Designing a nanobody against a Streptomyces YbjQ family protein

The target is a YbjQ family protein from Streptomyces, possibly just one domain of it. The modelled site combines a helical face with nearby loops, including the stretch near the N-terminus.

Target sequence: MAIDLPYPVNVVTVDIPRREDPVAHSWTVWGDPVRGADAALSSLSVRAAGLGAQEVIGVRLLVLPMALMAYGTAIRYA

Starting nanobody: EVQLQASGGGFVQPGGSLRLSCAASGSISRFYYMGWFRQAPGKEREFVSAISTSDPSISYYADSVKGRFTISRDNSKNTVYLQMNSLRAEDTATYYCAPIGSRSGSGRYDYWGQGTQVTVSS

A model of the two together, with the target as the first chain:
């Protein structure tokens, strides 16, 4: 059976917070440089979750010489 | 297809310890991380901890559990553990294990299973 793998924190490319609640904190977060886009997004999601984020917006991939690194704006709502 | 079974929950007094296990029916190497999540009644499911499937020295923890919980895994059995020390009432929840990410990009997974109940009460 095909099922979606869970991410601890949603990572999205849009630049607008996805919940109607007020934003309490926002900060820049990045994952580890890794091979593969899915690995980079997974690393970002896990890293952000450990830092208390509830989602990461504005997510982009940075191309490095042998790796990709995902980064974005972590959001914690009030 | 890999199936995951969380176990090891129970009733414990504040300050006590429990060790949870997550047994996989097959290889977990296609996933980037294995994770623990928990859900208390009336609350959203929240991230607890994750461990890399390729490098077990790489692990992450929610701030609320850092210093009290330790995630680890047994290379020979595809089993992931969560050692929970210094338990508090707010740790009461059903605990679930699940993979995080997939190396193939095609694996989809929305099965959380039954979880294992942890109750911390005096």
């Amino acid at each position: 059976m095909a099922i979606d793998l869970p991410y601890p924190v949603n990572v999205v490319t849009v630049d607008i917070p996805r919940r109607e609640d007020p934003v309490a904190h926002s900060w820049t977060v990045w994952g580890d440089p890794v091979r593969g886009a899915d690995a980079a997004l997974s690393s970002l999601s896990v890293r952000a979750a450990g830092l208390g984020a509830q989602e990461v917006i504005g997510v982009r991939l940075l191309v490095l010489p042998m790796a990709l690194m995902a980064y974005g704006t972590a959001i914690r709502y009030a | 297809e890999v199936q995951l079974q969380a176990s090891g929950g129970g009733f414990v007094q504040p300050g006590g310890s429990l060790r949870l296990s997550c047994a996989a029916s097959g290889s977990i190497s296609r996933f980037y991380y294995m994770g623990w999540f928990r859900q208390a009644p009336g609350k959203e499911r929240e991230f607890v901890s994750a461990i890399s499937t390729s490098d077990p020295s790489i692990s992450y923890y929610a701030d609320s559990v850092k210093g009290r919980f330790t995630i680890s895994r047994d290379n020979s059995k595809n089993t992931v553990y969560l050692q929970m020390n210094s338990l508090r009432a707010e740790d009461t929840a059903t605990y679930y294990c699940a993979p995080i990410g997939s190396r193939s990009g095609s694996g989809r997974y929305d099965y959380w299973g039954q979880g294992t109940q942890v109750t911390v009460s005096s």

The binder has 122 residues, numbered sequentially rather than by an antibody scheme, and CDR1 to CDR3 are its binding loops. Each variant is made from, and compared with, the best design so far, called the template. All structures and outcomes here are computed, and none has been checked by experiment.

1. S102G + Y109P alters CDR3 of the starting design, which has no reliable placement on the target and so no known contacts. With these changes, would the binder be expected to hold on more firmly? No, less firmly. The variant cannot be placed either, so contacts offer no explanation, and the template stays.

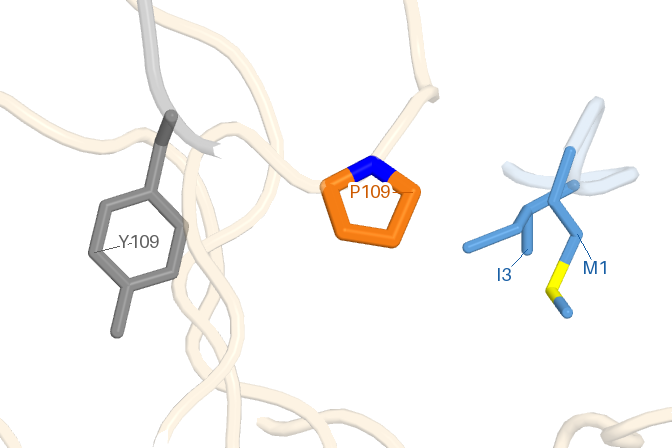
Y109P near target Met1 and Ile3, with the old binder laid onto the new pose; close-ups show old side chains in gray, new ones in orange and target residues in blue. The close-ups each come from a single predicted structure, whose polar contacts are dashed; some don't hold up in repeat predictions, and the text doesn't count them.

2. G101T + G107A replaces two CDR3 glycines, neither with a known partner. Is this variant worth synthesizing for tighter binding? Likely so: it is predicted to bind better and becomes the template. A defined complex appears, with Thr101 lying against target Pro6 and hydrogen-bonding to it backbone to backbone, while Ala107 touches target Leu5. Losing flexible glycines may steady the loop, though neither change can be credited alone.

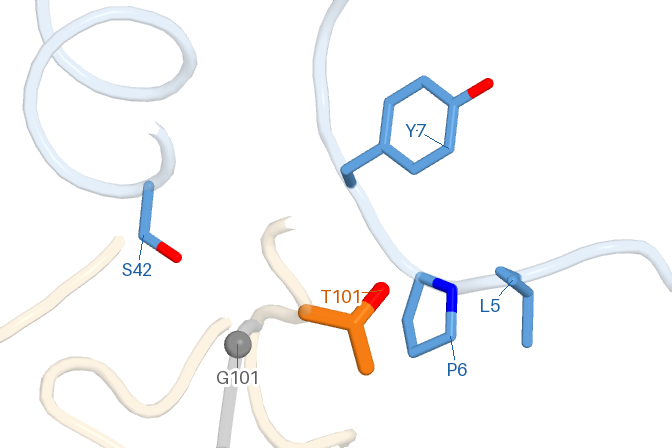
G101T with target Leu5, Pro6, Tyr7 and Ser42.

3. Y33R + I100K changes CDR1 Tyr33, which hydrogen-bonds to target Asp32 and Ser43 and rests on Ser42, Ser43 and Val46, and CDR3 Ile100, which touches target Pro8 and Val46. How does predicted binding respond? It erodes sharply, and the template stays. The binder no longer settles in a clear position. Both changes bring positive charge toward nonpolar Val46, probably a poor match, but their effects cannot be separated.

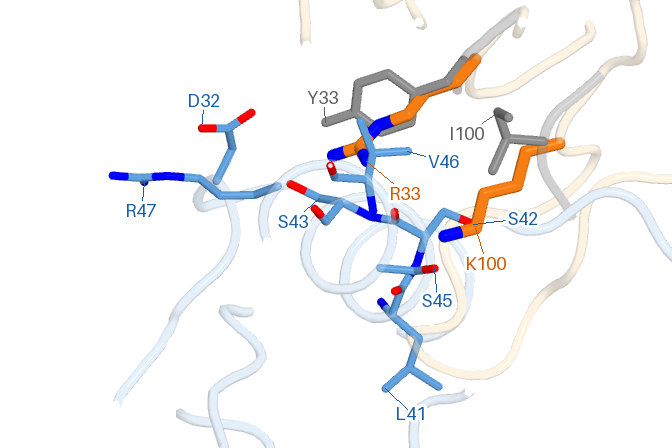
Y33R + I100K laid onto the template's pose, with target Asp32, Ser42, Ser43 and Val46.

4. Y32W enlarges a CDR1 aromatic residue that sits against target Ala39. With tryptophan there, would the modelled grip be firmer? No, far weaker, so the change is dropped. No dependable arrangement of the complex remains. Aromatic character alone is evidently not enough: the larger ring may fit poorly, and it lacks tyrosine's hydroxyl.

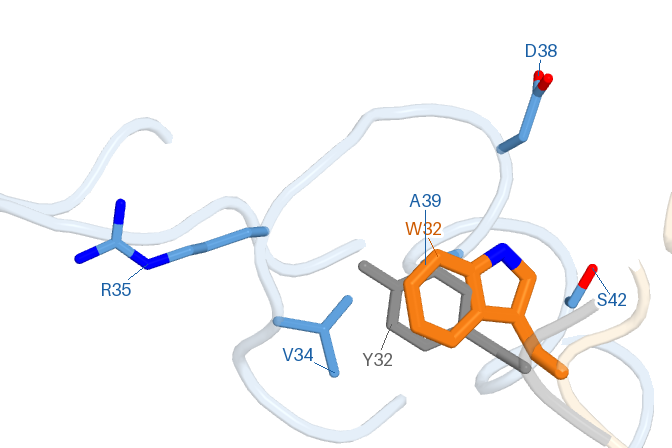
Y32W with target Val34, Arg35, Asp38 and Ala39.

5. R103A shortens a CDR3 residue that forms a salt bridge with target Asp38. Is this one worth making for tighter binding? Probably yes: predicted binding improves, and the change joins the template. Ala103 now nestles against target Tyr7. An exposed salt bridge often gains little over contact with water, and a compact side chain may let the loop sit more comfortably.

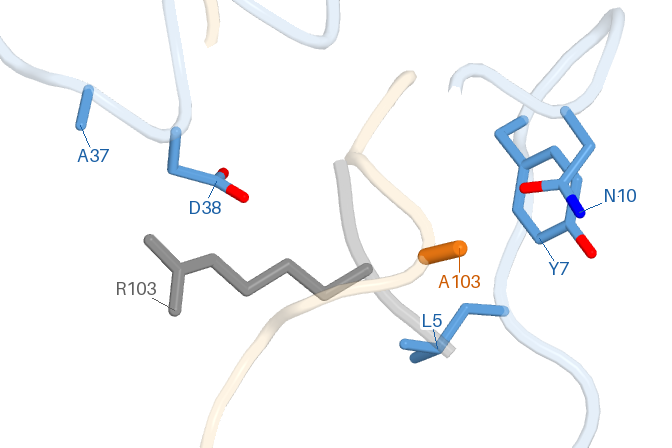
R103A with target Leu5, Tyr7 and Asp38.

6. I100F puts a ring in place of the CDR3 isoleucine that contacts target Pro8 and Val46. What happens to computed binding? It falls steeply, and Ile100 is kept. The model cannot position this variant with any certainty. Both side chains are hydrophobic, so shape is the likely problem, with phenylalanine too bulky for the space.

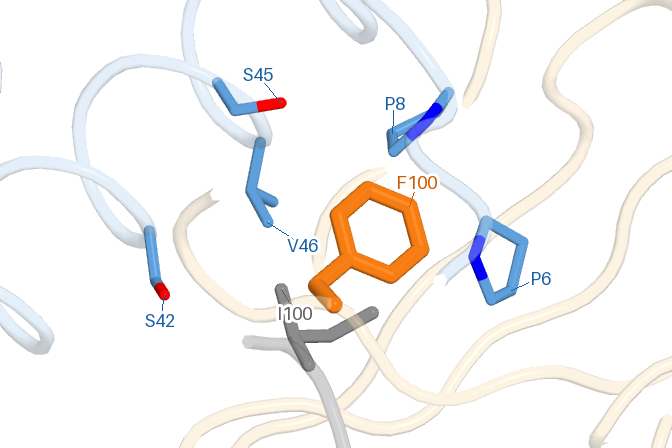
I100F with target Pro6, Pro8, Ser42 and Val46.

7. Y32N + I100L changes Tyr32, which now lies on target Val34 and Ala39 and hydrogen-bonds to the backbone of Arg35, along with Ile100, still against target Pro8 and Val46. Would this pair be predicted to hold the target more tightly? No, much less tightly, and neither change is kept. The binding geometry becomes uncertain. Asparagine lacks the ring's reach and leucine branches differently from isoleucine; either could be responsible.

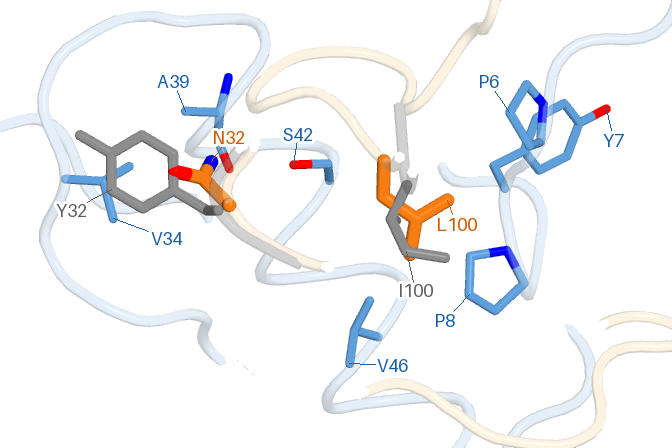
Y32N + I100L laid onto the template's pose, with target Pro8, Val34, Ala39 and Val46.

8. Y32K + D110F replaces the same tyrosine, with its contacts to target Val34, Arg35 and Ala39, and CDR3 Asp110, which touches target Ile3. Does this variant merit synthesis for tighter binding? No, it is expected to bind worse, and the template stands. Lys32 keeps only the Val34 contact. Phe110 meets target Pro6 while binder Tyr111 loses it, and binder Trp112 gains a hydrogen bond to target Asp4. These gains may fail to repay the loss of the tyrosine.

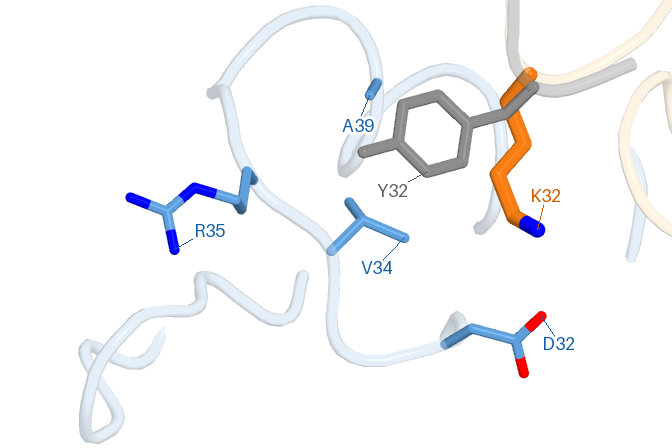
Y32K with target Asp32, Val34, Arg35 and Ala39.

9. T101K changes the CDR3 threonine that touches target Pro6 and shares a backbone hydrogen bond with it. How does this affect predicted binding? It weakens it greatly, so Thr101 stays. The variant has no trustworthy docked position. Lysine could in principle make the same backbone bond, which suggests that threonine's short, branched side chain helps the loop fit.

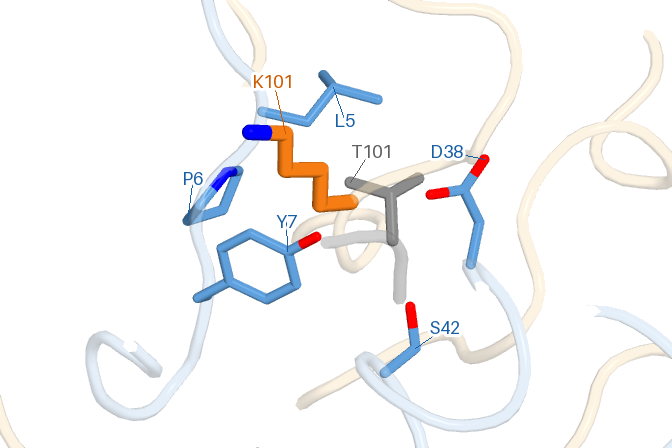
T101K with target Leu5, Pro6, Tyr7 and Asp38.

10. S52N + S102L changes CDR2 Ser52, which has no lasting target contact, and CDR3 Ser102, which hydrogen-bonds to target Asp38 and touches Leu41. Would the binder be expected to grip more firmly? Yes, far more firmly, and both changes enter the template. Leu102 fits against target Tyr7, Leu41 and Ser42, with its backbone bonding to Asp38, while Asn52 still makes no steady contact. Binder Tyr32 trades its bond to target Arg35 for one to Asp32 and now rests on Asp32 and Ser43 too. Binder Tyr33 loses its bond to target Asp32, and Ala103 leaves target Tyr7. Leucine covering a nonpolar patch is a plausible explanation, but no variant isolates it.

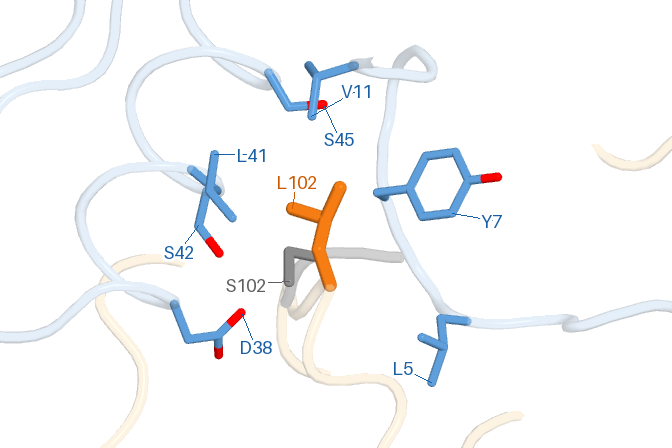
S102L with target Tyr7, Asp38, Leu41 and Ser42.

11. I100V + A103G trims two CDR3 residues. Ile100 contacts target Pro8, Ser42 and Val46 and bonds through its backbone to Ser42, while Ala103's backbone bonds to target Asp38. Is the variant a good candidate for tighter binding? No, it is predicted to bind far worse and is set aside. Val100 keeps Ser42 and Val46 but misses Pro8, Gly103 merely grazes target Tyr7, and binder Trp112 loses its hold on target Asp4. Shorter reach and a looser loop may both contribute.

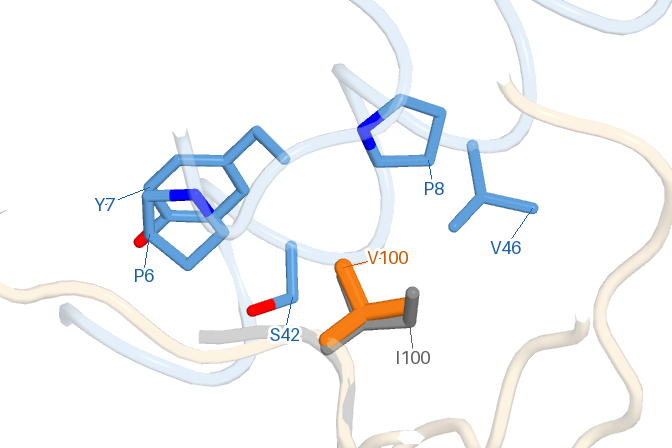
I100V with target Pro8, Ser42 and Val46.

12. S106I adds hydrophobic bulk at a CDR3 position with no consistent target contact. What does it do to modelled binding? It erodes it, so the template keeps serine. Ile106 finds no steady partner either. Elsewhere, binder Asp63 gains a salt bridge to target Arg76, and binder Tyr33 loses contact with target Ser43. These shifts do not clearly explain the result.

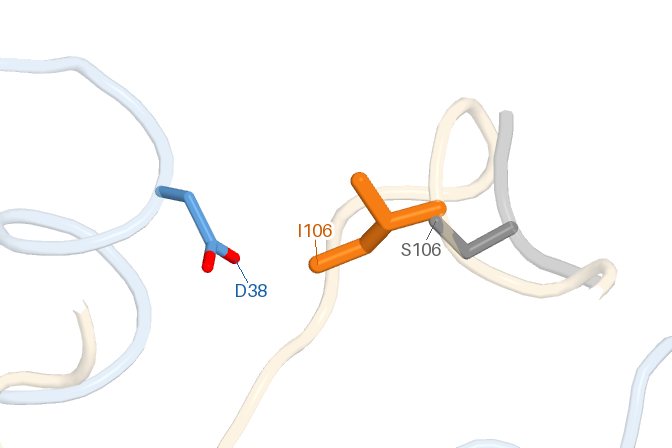
S106I with target Asp38.

13. P99F + I100T changes neighbors in CDR3: Pro99, which only brushes target Pro6, and Ile100, which spans target Pro8, Ser42 and Val46. Would the predicted hold be stronger with these in place? No, much weaker, and the template is unchanged. The complex loses its defined arrangement. Removing proline may reshape the loop, and threonine is shorter and more polar than isoleucine, so either change could be the cause.

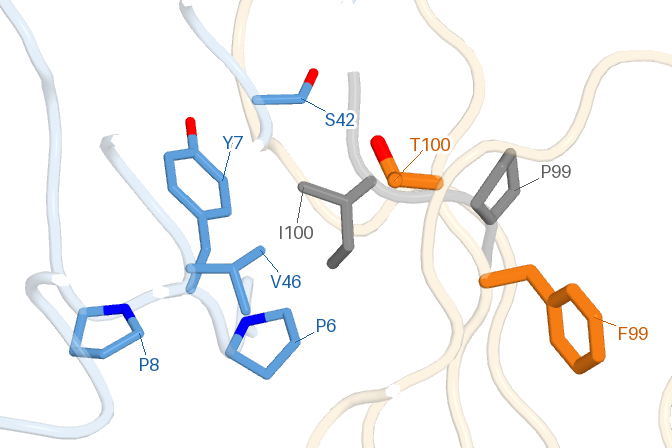
P99F + I100T with target Pro6, Pro8, Ser42 and Val46.

14. Y32D replaces the CDR1 tyrosine that hydrogen-bonds to target Asp32 and lies across Asp32, Val34, Ala39 and Ser43. Would it be worth synthesizing for a tighter binder? No, computed binding is far worse, and tyrosine stays. The model finds no convincing placement. Aspartate probably cannot cover the same surface, and its charge may also repel the target's Asp32.

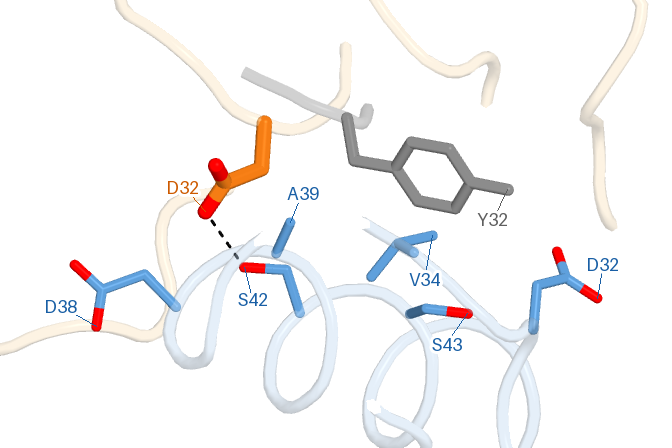
Y32D with target Asp32, Val34, Ala39 and Ser43.

15. Y32R + A103E changes that tyrosine, still bonded to target Asp32, and CDR3 Ala103, whose backbone bonds to target Asp38. How does expected binding change? It drops heavily, and both changes are discarded. The binder's position is again unresolved. Arginine could in principle pair with target Asp32 but may not reproduce the ring's fit, while glutamate brings negative charge near Asp38. The variant cannot tell these apart.

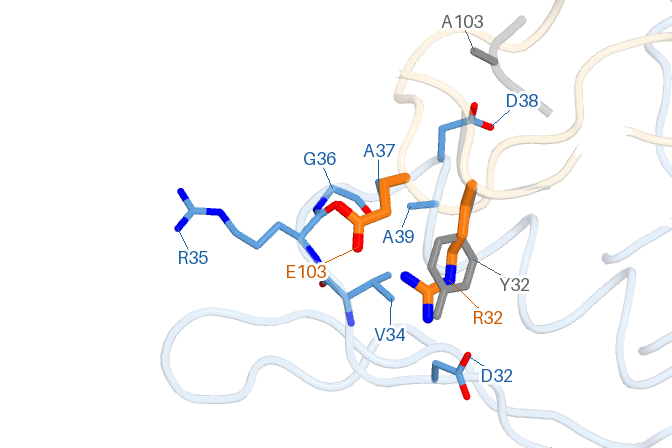
Y32R + A103E laid onto the template's pose, with target Asp32, Val34, Asp38 and Ala39.

16. Y32Q + P99L replaces Tyr32, with its hydrogen bond and broad contact around target Asp32 and Ala39, and Pro99, which lightly touches target Pro6. Would this binder be predicted to cling more firmly? No, far less firmly, so the template stays. No reliable complex emerges. Glutamine can hydrogen-bond but has no ring, and leucine removes proline's restraint on CDR3; either may matter.

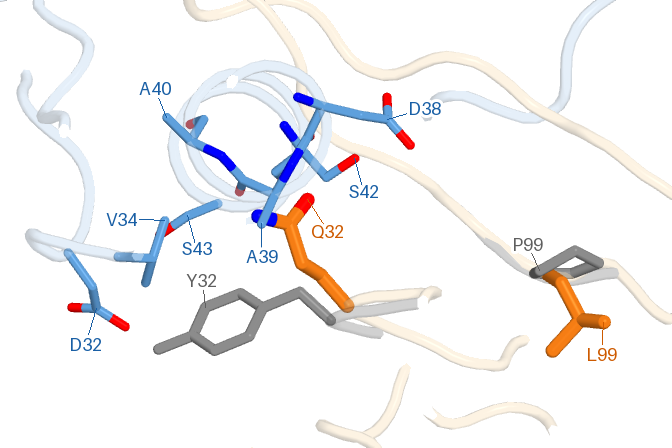
Y32Q + P99L laid onto the template's pose, with target Asp32, Val34, Ala39 and Ser43.

The best design overall is variant 10, which carries S52N + G101T + S102L + R103A + G107A. It is predicted to bind far better than the start, with a confidently modelled interface.

Final nanobody: EVQLQASGGGFVQPGGSLRLSCAASGSISRFYYMGWFRQAPGKEREFVSAINTSDPSISYYADSVKGRFTISRDNSKNTVYLQMNSLRAEDTATYYCAPITLASGSARYDYWGQGTQVTVSS

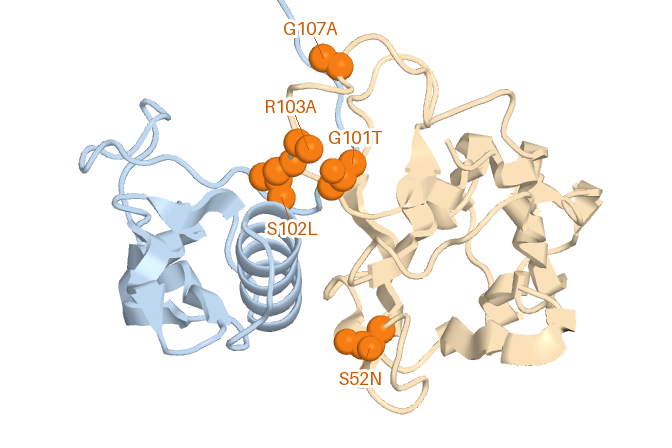
The whole final complex, with the target in pale blue, the binder in pale orange and side chains that differ from the start as orange spheres.

For this target, the predictions favor a closely fitted, uncharged CDR3 segment between the N-terminal loop and the helix. That means isoleucine at binder position 100 against target Pro8 and Val46, threonine at 101 against Pro6, leucine at 102 on Tyr7 and Leu41, and a small alanine at 103. The backbone of this segment hydrogen-bonds to target Pro6, Asp38 and Ser42. In CDR1, they favor tyrosine at 32, offering both a ring and a hydrogen bond to target Asp32, with Tyr33 on target Ser43 and Val46.

Supporting contacts, mostly never varied, extend the modelled interface. Binder Phe37, Ala107, Tyr111 and Trp112 line the target's N-terminal loop, and binder Arg45 forms a salt bridge with target Asp4. Binder Phe47, Ala50 and Tyr60 cover the helix around target Val46 to Ala49.

The predictions argue against replacing binder Tyr32 or Ile100, even with similar residues, and against long charged side chains at 101 or 103. They also disfavor hydrophobic bulk at 106, where it meets nothing steadily, and, more tentatively, losing Pro99, which was changed only alongside other residues.